Sequence variants of a nanobody modelled against a Bacillus transglycosylase

The target was a transglycosylase from Bacillus, or possibly one domain of it.

Target sequence: MRKRTIVTCDKCSGSFVFKPLKRKLSDGIEMHYIKCRHCYKETVSYYIDGNIRQQIKANEVKRKGLQKRMVNAESKEEIESYVEQINKLSEDVGVQMDQLKVRIEKRGED

Starting nanobody (VHH) sequence: EVQLVESGGGLVQPGRSLTLSCAASGFTLDDALGTWYRQAPGKQRELVAFIIAEKIMYADSVKGRFTISRDNAKNSIYLQMNSLRPEDTALYYCAALRLEFDPPEGKDLYWGQGTQVTVSS

Folding the sequences together gives this model.
């Protein structure tokens, strides 16, 4: 269940309900964004492609496994290791998403 | 944007109590891993307590004196510190590990800025 969030447009200062949108680009790339309902400015949240989607799905399985291990851990050292592993899975995806965003937005400048 | 904000630190006499609070914004702590760490001057940061779902664990040095808890309605994690000793003097940090990946953030582990606890006569 999603709470309604109010955001302020950085172009026109109008307030509106945060409503995530997505648009399909070339090569299976999706753009996830929000759109001001007052001035229609679009603000990109992130881009995602097929490789990143597949990695996120694979990481969900690994993440849930590591979380179960944390609940059953016998030492704080084990917990710290599982935390590091979970965070690494997410950081690796984050790096890929950052690289994708740079590539797409640099093309737009040209 | 994800933030953790600690509060409740201060200067207290040995034997007294303090309650530290860690309020989260930008994500929901429901059953997330919550932790308290501390770092005294010139020492390495050490884990003090953690909570994930119903599992709780403490460092040996604080067992029986400190209690970690979570209030999901307030999106907060607490550390009740009783029978404080001078060696508990440190900067206390809250950390939280999100249970689900959030694409805009691209990471799961977040830290607060810390709150100072000083125990002295």
């Amino acid at each position: 269940m999603r709470k309604r969030t109010i955001v302020t447009c950085d172009k026109c200062s109008g307030s509106f309900v945060f409503k995530p949108l997505k648009r399909k680009l070339s090569d299976g790339i999706e753009m996830h964004y929000i759109k001001c309902r007052h001035c229609y400015k679009e603000t990109v949240s992130y881009y995602i492609d097929g490789n990143i989607r597949q990695q996120i799905k694979a990481n969900e399985v690994k993440r849930k496994g590591l979380q179960k291990r944390m609940v059953n851990a016998e030492s704080k050292e084990e917990i710290e290791s599982y935390v590091e592993q979970i965070n690494k899975l997410s950081e690796d995806v984050g790096v890929q998403m950052d690289q994708l965003k740079v590539r797409i937005e640099k093309r737009g400048e040209d | 944007e994800v933030q953790l904000v600690e509060s409740g630190g201060g200067l207290v006499q040995p034997g007294r109590s303090l309650t530290l609070s860690c309020a989260a914004s930008g994500f929901t702590l429901d059953d997330a891993l919550g932790t308290w760490y501390r770092q005294a001057p010139g020492k390495q940061r050490e884990l003090v307590a953690f909570i994930i779902a119903e599992k709780i664990m403490y460092a040996d040095s604080v067992k029986g004196r400190f209690t970690i808890s979570r209030d999901n309605a307030k999106n907060s994690i607490y550390l009740q510190m009783n029978s404080l000793r001078p060696e508990d003097t440190a900067l206390y940090y809250c950390a939280a590990l999100r249970l689900e990946f959030d694409p805009p953030e691209g990471k799961d582990l977040y830290w607060g800025q810390g709150t100072q606890v000083t125990v002295s006569s």

Every structure and every effect on binding described here was predicted by computation, and none was measured.

The first variant carried Phe101→Ile in CDR3 (numbering is sequential along each chain) and was expected to hurt binding relative to the starting design, which remained the incumbent, or best design so far. Phe101 had rested against target Ile56, Ser90, Val93 and Met97, a largely nonpolar helical patch. Isoleucine is also hydrophobic, but its smaller, branched side chain may not have covered the same surface. The variant could not be placed reliably on the target, so its new contacts were unknown.

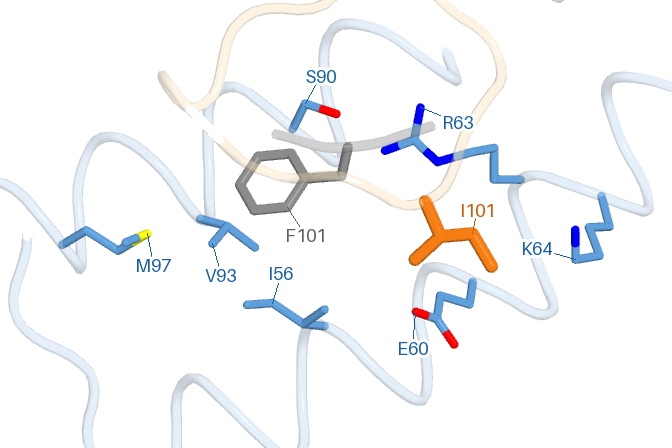
Phe101→Ile is laid onto the earlier design's pose near target Ile56, Ser90, Val93 and Met97, with the old side chain gray, the new one orange and target residues blue. Dashes in these pictures mark polar contacts in a single prediction; the text counts only contacts that most of the models share.

Leu99→His/Glu100→Phe, also in CDR3, was expected to hurt considerably and was not kept. Leu99 had lain against target Gln67 and hydrogen-bonded to it through the binder backbone, whereas Glu100 only grazed target Arg63. No dependable arrangement emerged for the variant. A more polar residue at 99, or the loss of a negative charge near the arginine, could have been responsible, but the effects were not separated.

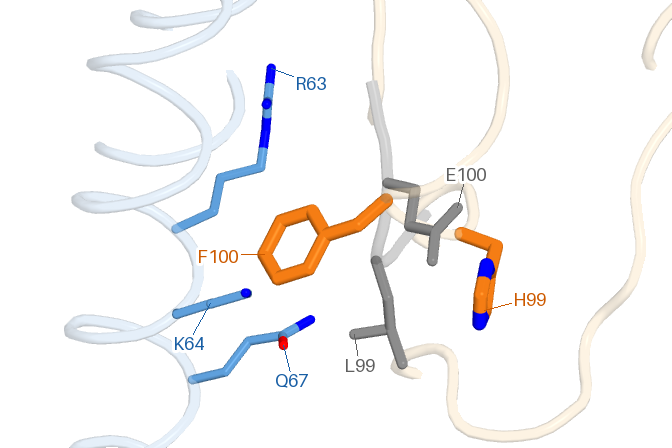
Leu99→His/Glu100→Phe is shown with target Arg63, Lys64 and Gln67.

For Leu109→Gln in CDR3, little change in binding was expected, and the incumbent stood. Leucine had contacted target Val83 and Asn87, with a hydrogen bond from its backbone to the latter. Glutamine still touched and hydrogen-bonded to Asn87 but no longer met Val83. The position apparently accepted either a nonpolar side chain or an amide, in keeping with its mixed surroundings.

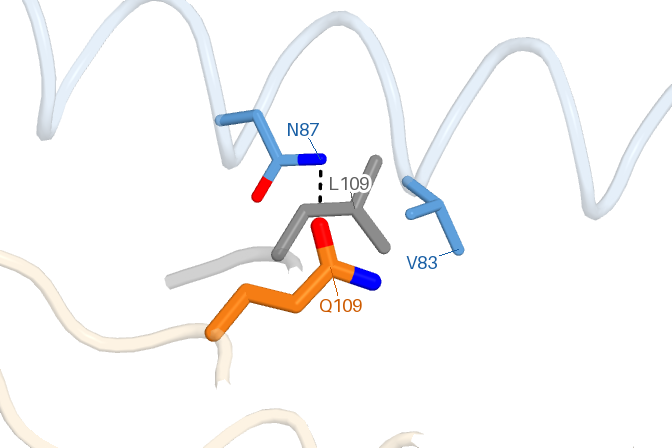
Leu109→Gln is shown beside target Val83 and Asn87.

Ile52→Leu/Leu97→Ile exchanged isomeric side chains in CDR2 and CDR3. It was expected to hurt and was set aside. Ile52 had contacted target Met70, and Leu97 had sat against target Val83 and Ile86; the variant's placement was uncertain. Because both edits preserved size and hydrophobicity while moving a branch point, the result suggested that shape mattered at one or both of these nonpolar contacts.

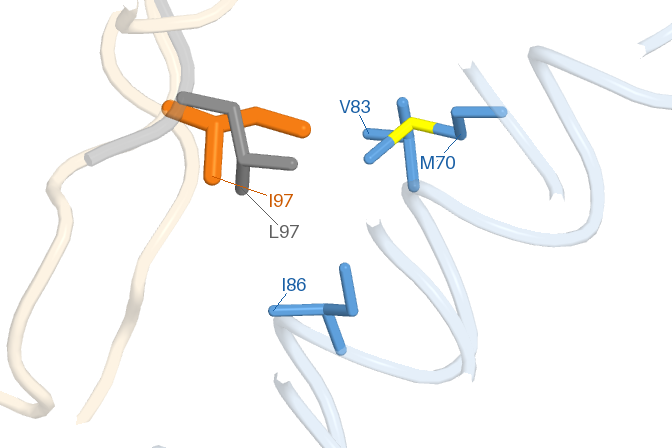
Leu97→Ile is superimposed on the earlier design's pose near target Met70, Val83 and Ile86.

The CDR3 pair Pro103→Tyr/Lys107→Thr was expected to hurt severely, leaving the incumbent in place. Pro103 had nestled against target Tyr46 and Met97, while Lys107 made only glancing contact with target Asn87 and Ser90. The variant yielded no trustworthy complex. Tyrosine adds bulk and removes proline's restraint on the backbone, either of which might have disturbed the loop, although a cost from Thr107 could not be excluded.

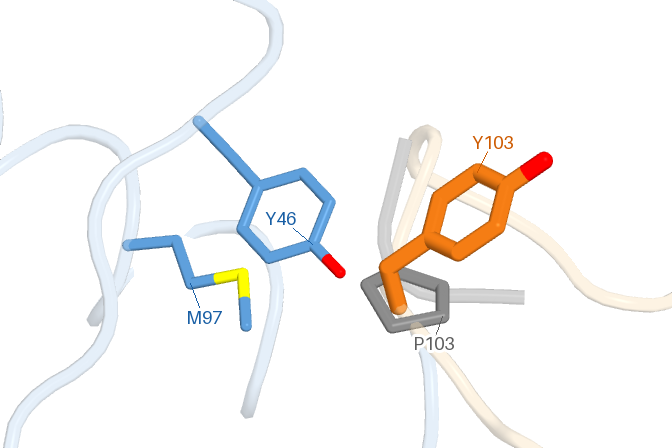
Pro103→Tyr is shown with target Tyr46 and Met97.

In CDR2, Lys55→Trp/Met57→Asn was expected to hurt greatly and was discarded. Lys55 had hydrogen-bonded to the backbone of Ala73 in a target loop, and Met57 had leaned on target Ser75 and Lys76. The new residues could not be located with confidence. A bulky indole may have crowded the loop, or the short, polar asparagine may have failed to replace methionine's contact surface.

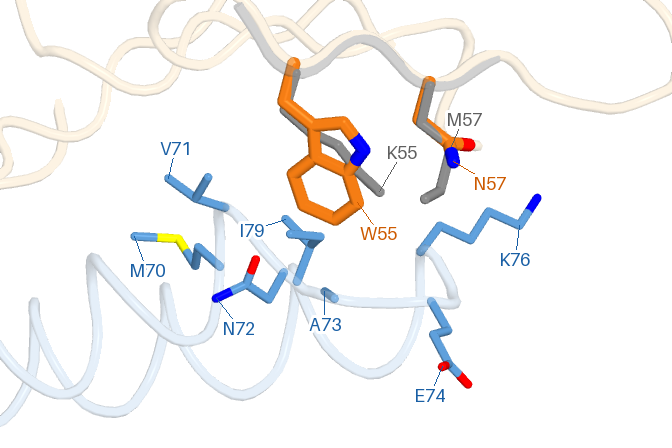
Lys55→Trp/Met57→Asn is laid onto the earlier design's pose beside target Met70 through Glu74, Lys76 and Ile79.

The single CDR3 edit Pro103→Trp was expected to hurt, so proline was retained. The model did not establish what replaced its contacts with target Tyr46 and Met97. With no accompanying edit, this variant showed that position 103 was itself sensitive. Together with the earlier tyrosine variant, it suggested that a compact residue suited the site better than a large aromatic one.

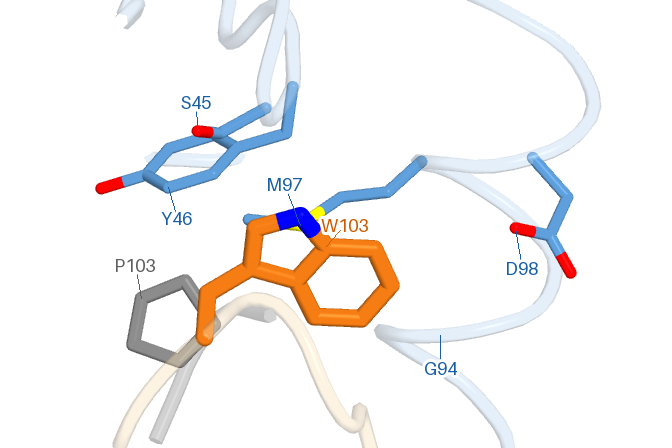
Pro103→Trp is shown among target Ser45, Tyr46, Gly94, Met97 and Asp98.

Leu99→Phe in CDR3 was expected to help, and this variant became the incumbent. Where leucine had engaged only target Gln67, phenylalanine reached target Arg63, Gln67, Met70 and Ile86. Binder Asp108 also gained contact with Ile86. The backbone hydrogen bonds from binder position 99 to target Gln67 and from binder Leu109 to target Asn87 were lost. The broader ring probably made up for them by covering more nonpolar surface on the target helices.

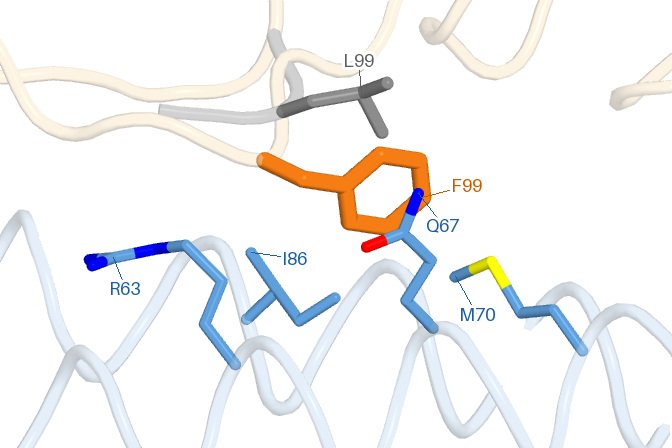
Leu99→Phe is shown with target Arg63, Gln67, Met70 and Ile86.

On that background, the CDR3 edits Asp108→Asn/Leu109→Gln were expected to help substantially, and both were carried forward. Asn108 kept aspartate's contact with target Ile86 and its hydrogen bond to target Ser90, but gave up the salt bridge to target Arg63. Gln109 traded leucine's contact with target Val83 for a hydrogen bond to target Asn87. Meanwhile, binder Phe99 formed a backbone hydrogen bond to Arg63 in place of resting against it.

A neutral amide may have been easier than a carboxylate to bury beside Ile86, even at the price of a salt bridge. Leu109→Gln alone had made little difference, but that was before Phe99 was present, so the gain could be assigned only to the pair.

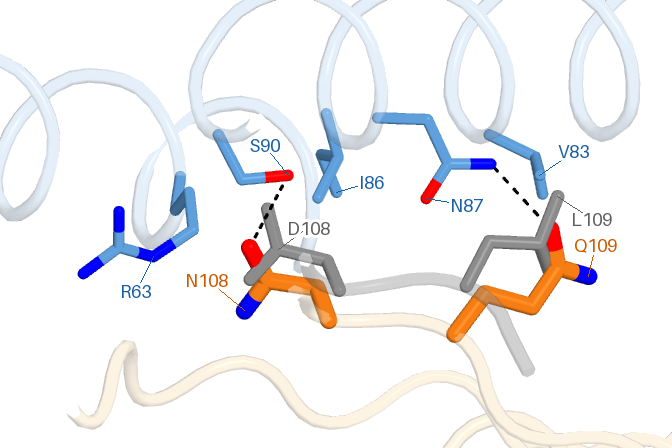
Asp108→Asn/Leu109→Gln is shown with target Arg63, Val83, Ile86, Asn87 and Ser90.

Asp30→Ser/Pro104→Ala, spanning CDR1 and CDR3, was expected to help and gave a new incumbent. Neither residue at position 30 made persistent contact with the target, and Ala104 touched target Tyr46 as proline had. The added contacts lay elsewhere: binder Leu47, Phe50 and Lys55 met target Glu80, Lys76 and Ala73, respectively. A less constrained CDR3 or the removal of a negative charge might have let the nanobody settle differently, but contacts at the edited sites did not explain the result.

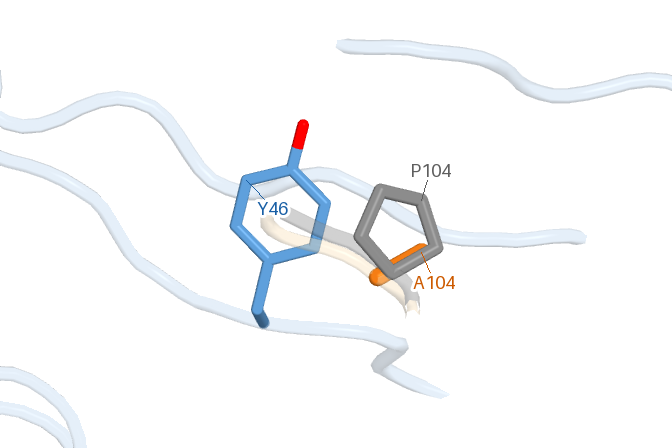
Pro104→Ala is shown next to target Tyr46.

The CDR2 variant Lys55→Tyr/Ala59→Ser was expected neither to help nor to hurt and was not adopted. Lys55 had run along target Val71, Asn72 and Ala73; tyrosine lay against target Met70 and Val71 and preserved the hydrogen bond to the Ala73 backbone. Position 59 only brushed target Lys76 before and after, and binder Phe50 lost its contact with that lysine. Tyrosine, like lysine, combines nonpolar surface with a hydrogen-bond donor, which may explain why it was tolerated.

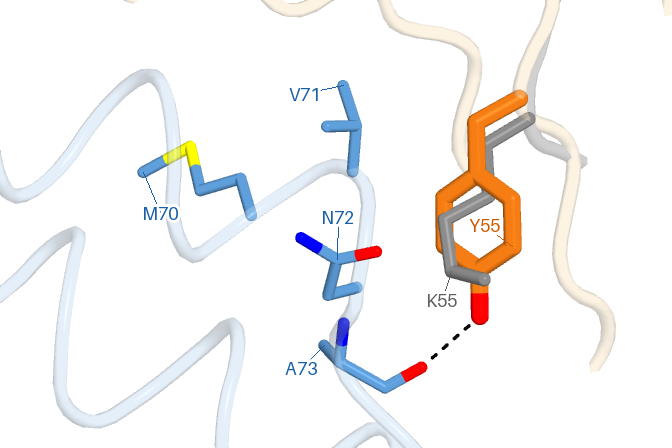
Lys55→Tyr is shown along target Met70, Val71, Asn72 and Ala73.

With Leu97→Met/Gln109→Met in CDR3, binding was expected to stay about the same, and the incumbent was kept. Met97 maintained leucine's contacts with target Val83 and Ile86 but not with target Met70. Met109 left target Asn87, forfeiting the hydrogen bond, and touched Val83. Nonpolar contact plausibly offset the lost polar one, consistent with the earlier tolerance at position 109.

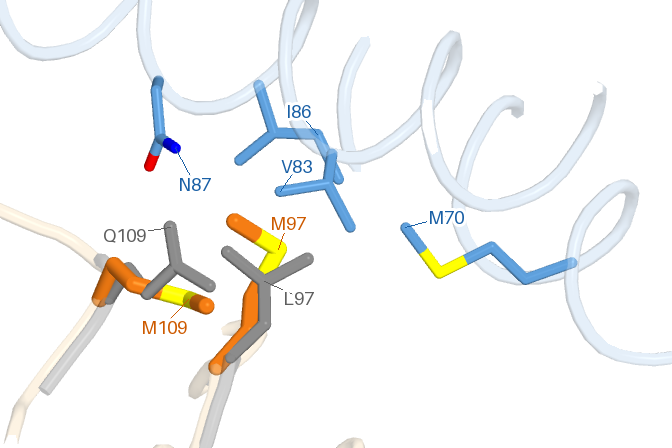
Leu97→Met/Gln109→Met is shown with target Met70, Val83, Ile86 and Asn87.

Phe99→Leu/Phe101→Gly, in CDR3, was expected to hurt markedly and was rejected. Leu99 retained contact with target Gln67 but lacked the ring's reach to target Met70 and Ile86, and the backbone hydrogen bond to target Arg63 disappeared. Gly101 made no lasting contact where phenylalanine had covered target Ile56, Ser90 and Val93.

Although binder Pro103 picked up Ile56, binder Leu33 and Ile52 came away from Met70, and binder Phe50 from target Lys76. Removing both rings thus seemed to loosen the interface beyond CDR3. Earlier single edits had favored phenylalanine at each position, so both probably contributed.

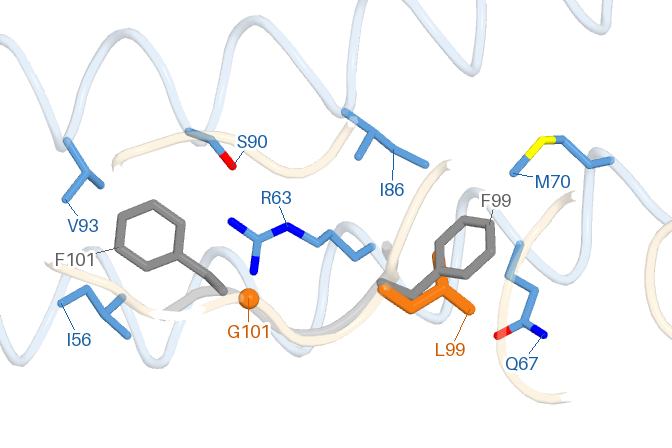
Phe99→Leu/Phe101→Gly is shown with target Ile56, Arg63, Gln67, Met70, Ile86, Ser90 and Val93.

Gly26→Trp/Met57→His, in CDR1 and CDR2, was expected to be roughly neutral, and neither edit was retained. Gly26 had no stable contact, and tryptophan merely skimmed target Met1 and Arg2. His57 lay against target Ser75 as methionine had. Binder Phe50 and Lys55 lost contact with target Lys76 and Val71, respectively, without evident net cost. Position 26 was probably too peripheral for the added bulk to matter.

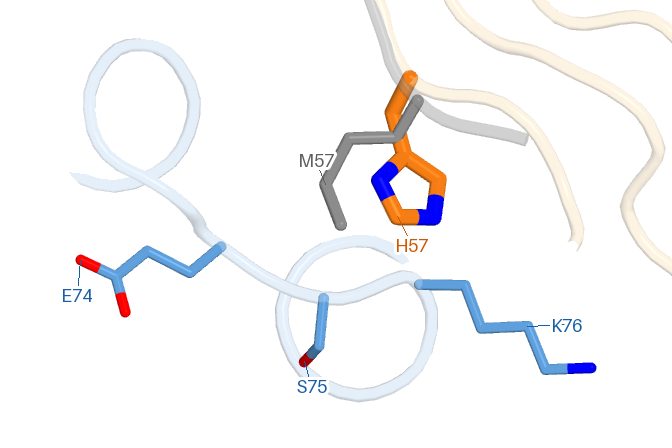
Met57→His is shown beside target Glu74, Ser75 and Lys76.

No appreciable change was expected from Ile52→Phe in CDR2, and isoleucine stayed. The ring kept the contacts with target Met70 and Val71 and extended to target Gln67, while binder Met57 gained target Ile79. There was evidently room for an aromatic side chain, but the wider contact did not improve predicted binding as it had at position 99.

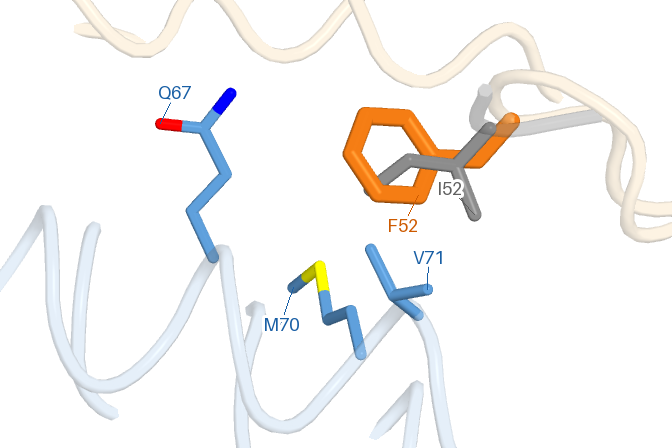
Ile52→Phe is shown with target Gln67, Met70 and Val71.

Phe50→Pro/Lys55→Tyr, both in CDR2, was expected to leave binding much as it was and did not displace the incumbent. Pro50 still touched target Ile79 but lost phenylalanine's contact with target Lys76. Tyr55 lay against target Val71 and no longer along Asn72 and Ala73, yet the hydrogen bond to the Ala73 backbone again survived. The ring at position 50 therefore appeared dispensable, at least alongside Tyr55.

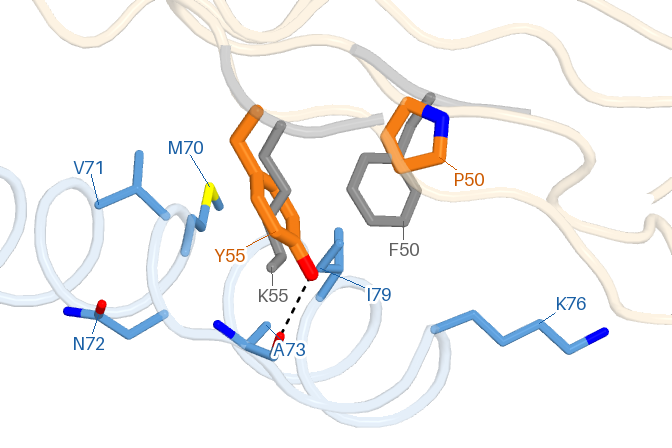
Phe50→Pro/Lys55→Tyr is shown with target Met70 through Ala73, Lys76 and Ile79.

The best design overall carried Asp30→Ser/Leu99→Phe/Pro104→Ala/Asp108→Asn/Leu109→Gln. Together these edits were expected to help greatly relative to the start, and the interface was modelled with confidence.

Final nanobody sequence: EVQLVESGGGLVQPGRSLTLSCAASGFTLSDALGTWYRQAPGKQRELVAFIIAEKIMYADSVKGRFTISRDNAKNSIYLQMNSLRPEDTALYYCAALRFEFDPAEGKNQYWGQGTQVTVSS

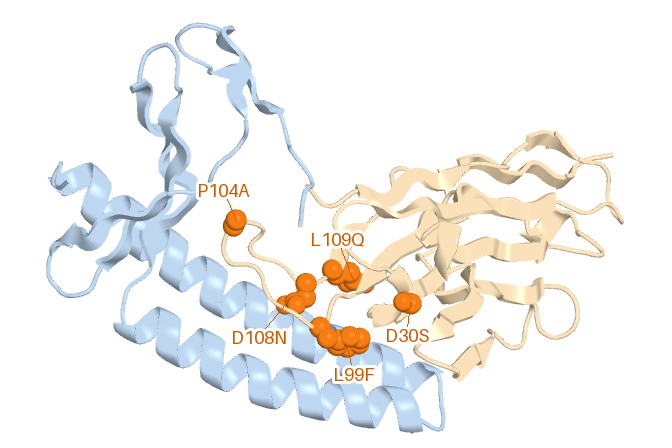
The whole final complex is shown with the target pale blue, the binder pale orange and the side chains that differ from the start as orange spheres.

The predictions favored a binder whose CDR3 covered the nonpolar surface of the target helices, with phenylalanine at 99 against target Gln67, Met70 and Ile86, and phenylalanine at 101 against target Ile56, Ser90 and Val93. These were supported by leucine or methionine at 97 against target Val83 and Ile86, and by compact Pro103 and Ala104 beside target Tyr46. Neutral amides at 108 and 109 were favored as a pair near target Ile86 and Asn87, and Ala104 was favored in combination with Ser30.

CDR2 allowed more variety: isoleucine or phenylalanine at 52 against target Met70 and Val71, lysine or tyrosine at 55 bonding to the target Ala73 backbone, and methionine or histidine at 57 by target Ser75. The predictions argued against shrinking either phenylalanine at 99 and 101 or placing a large aromatic residue at 103. They also disfavored Leu99→His/Glu100→Phe, Ile52→Leu/Leu97→Ile and Lys55→Trp/Met57→Asn, although the responsible edit within each pair remained unresolved.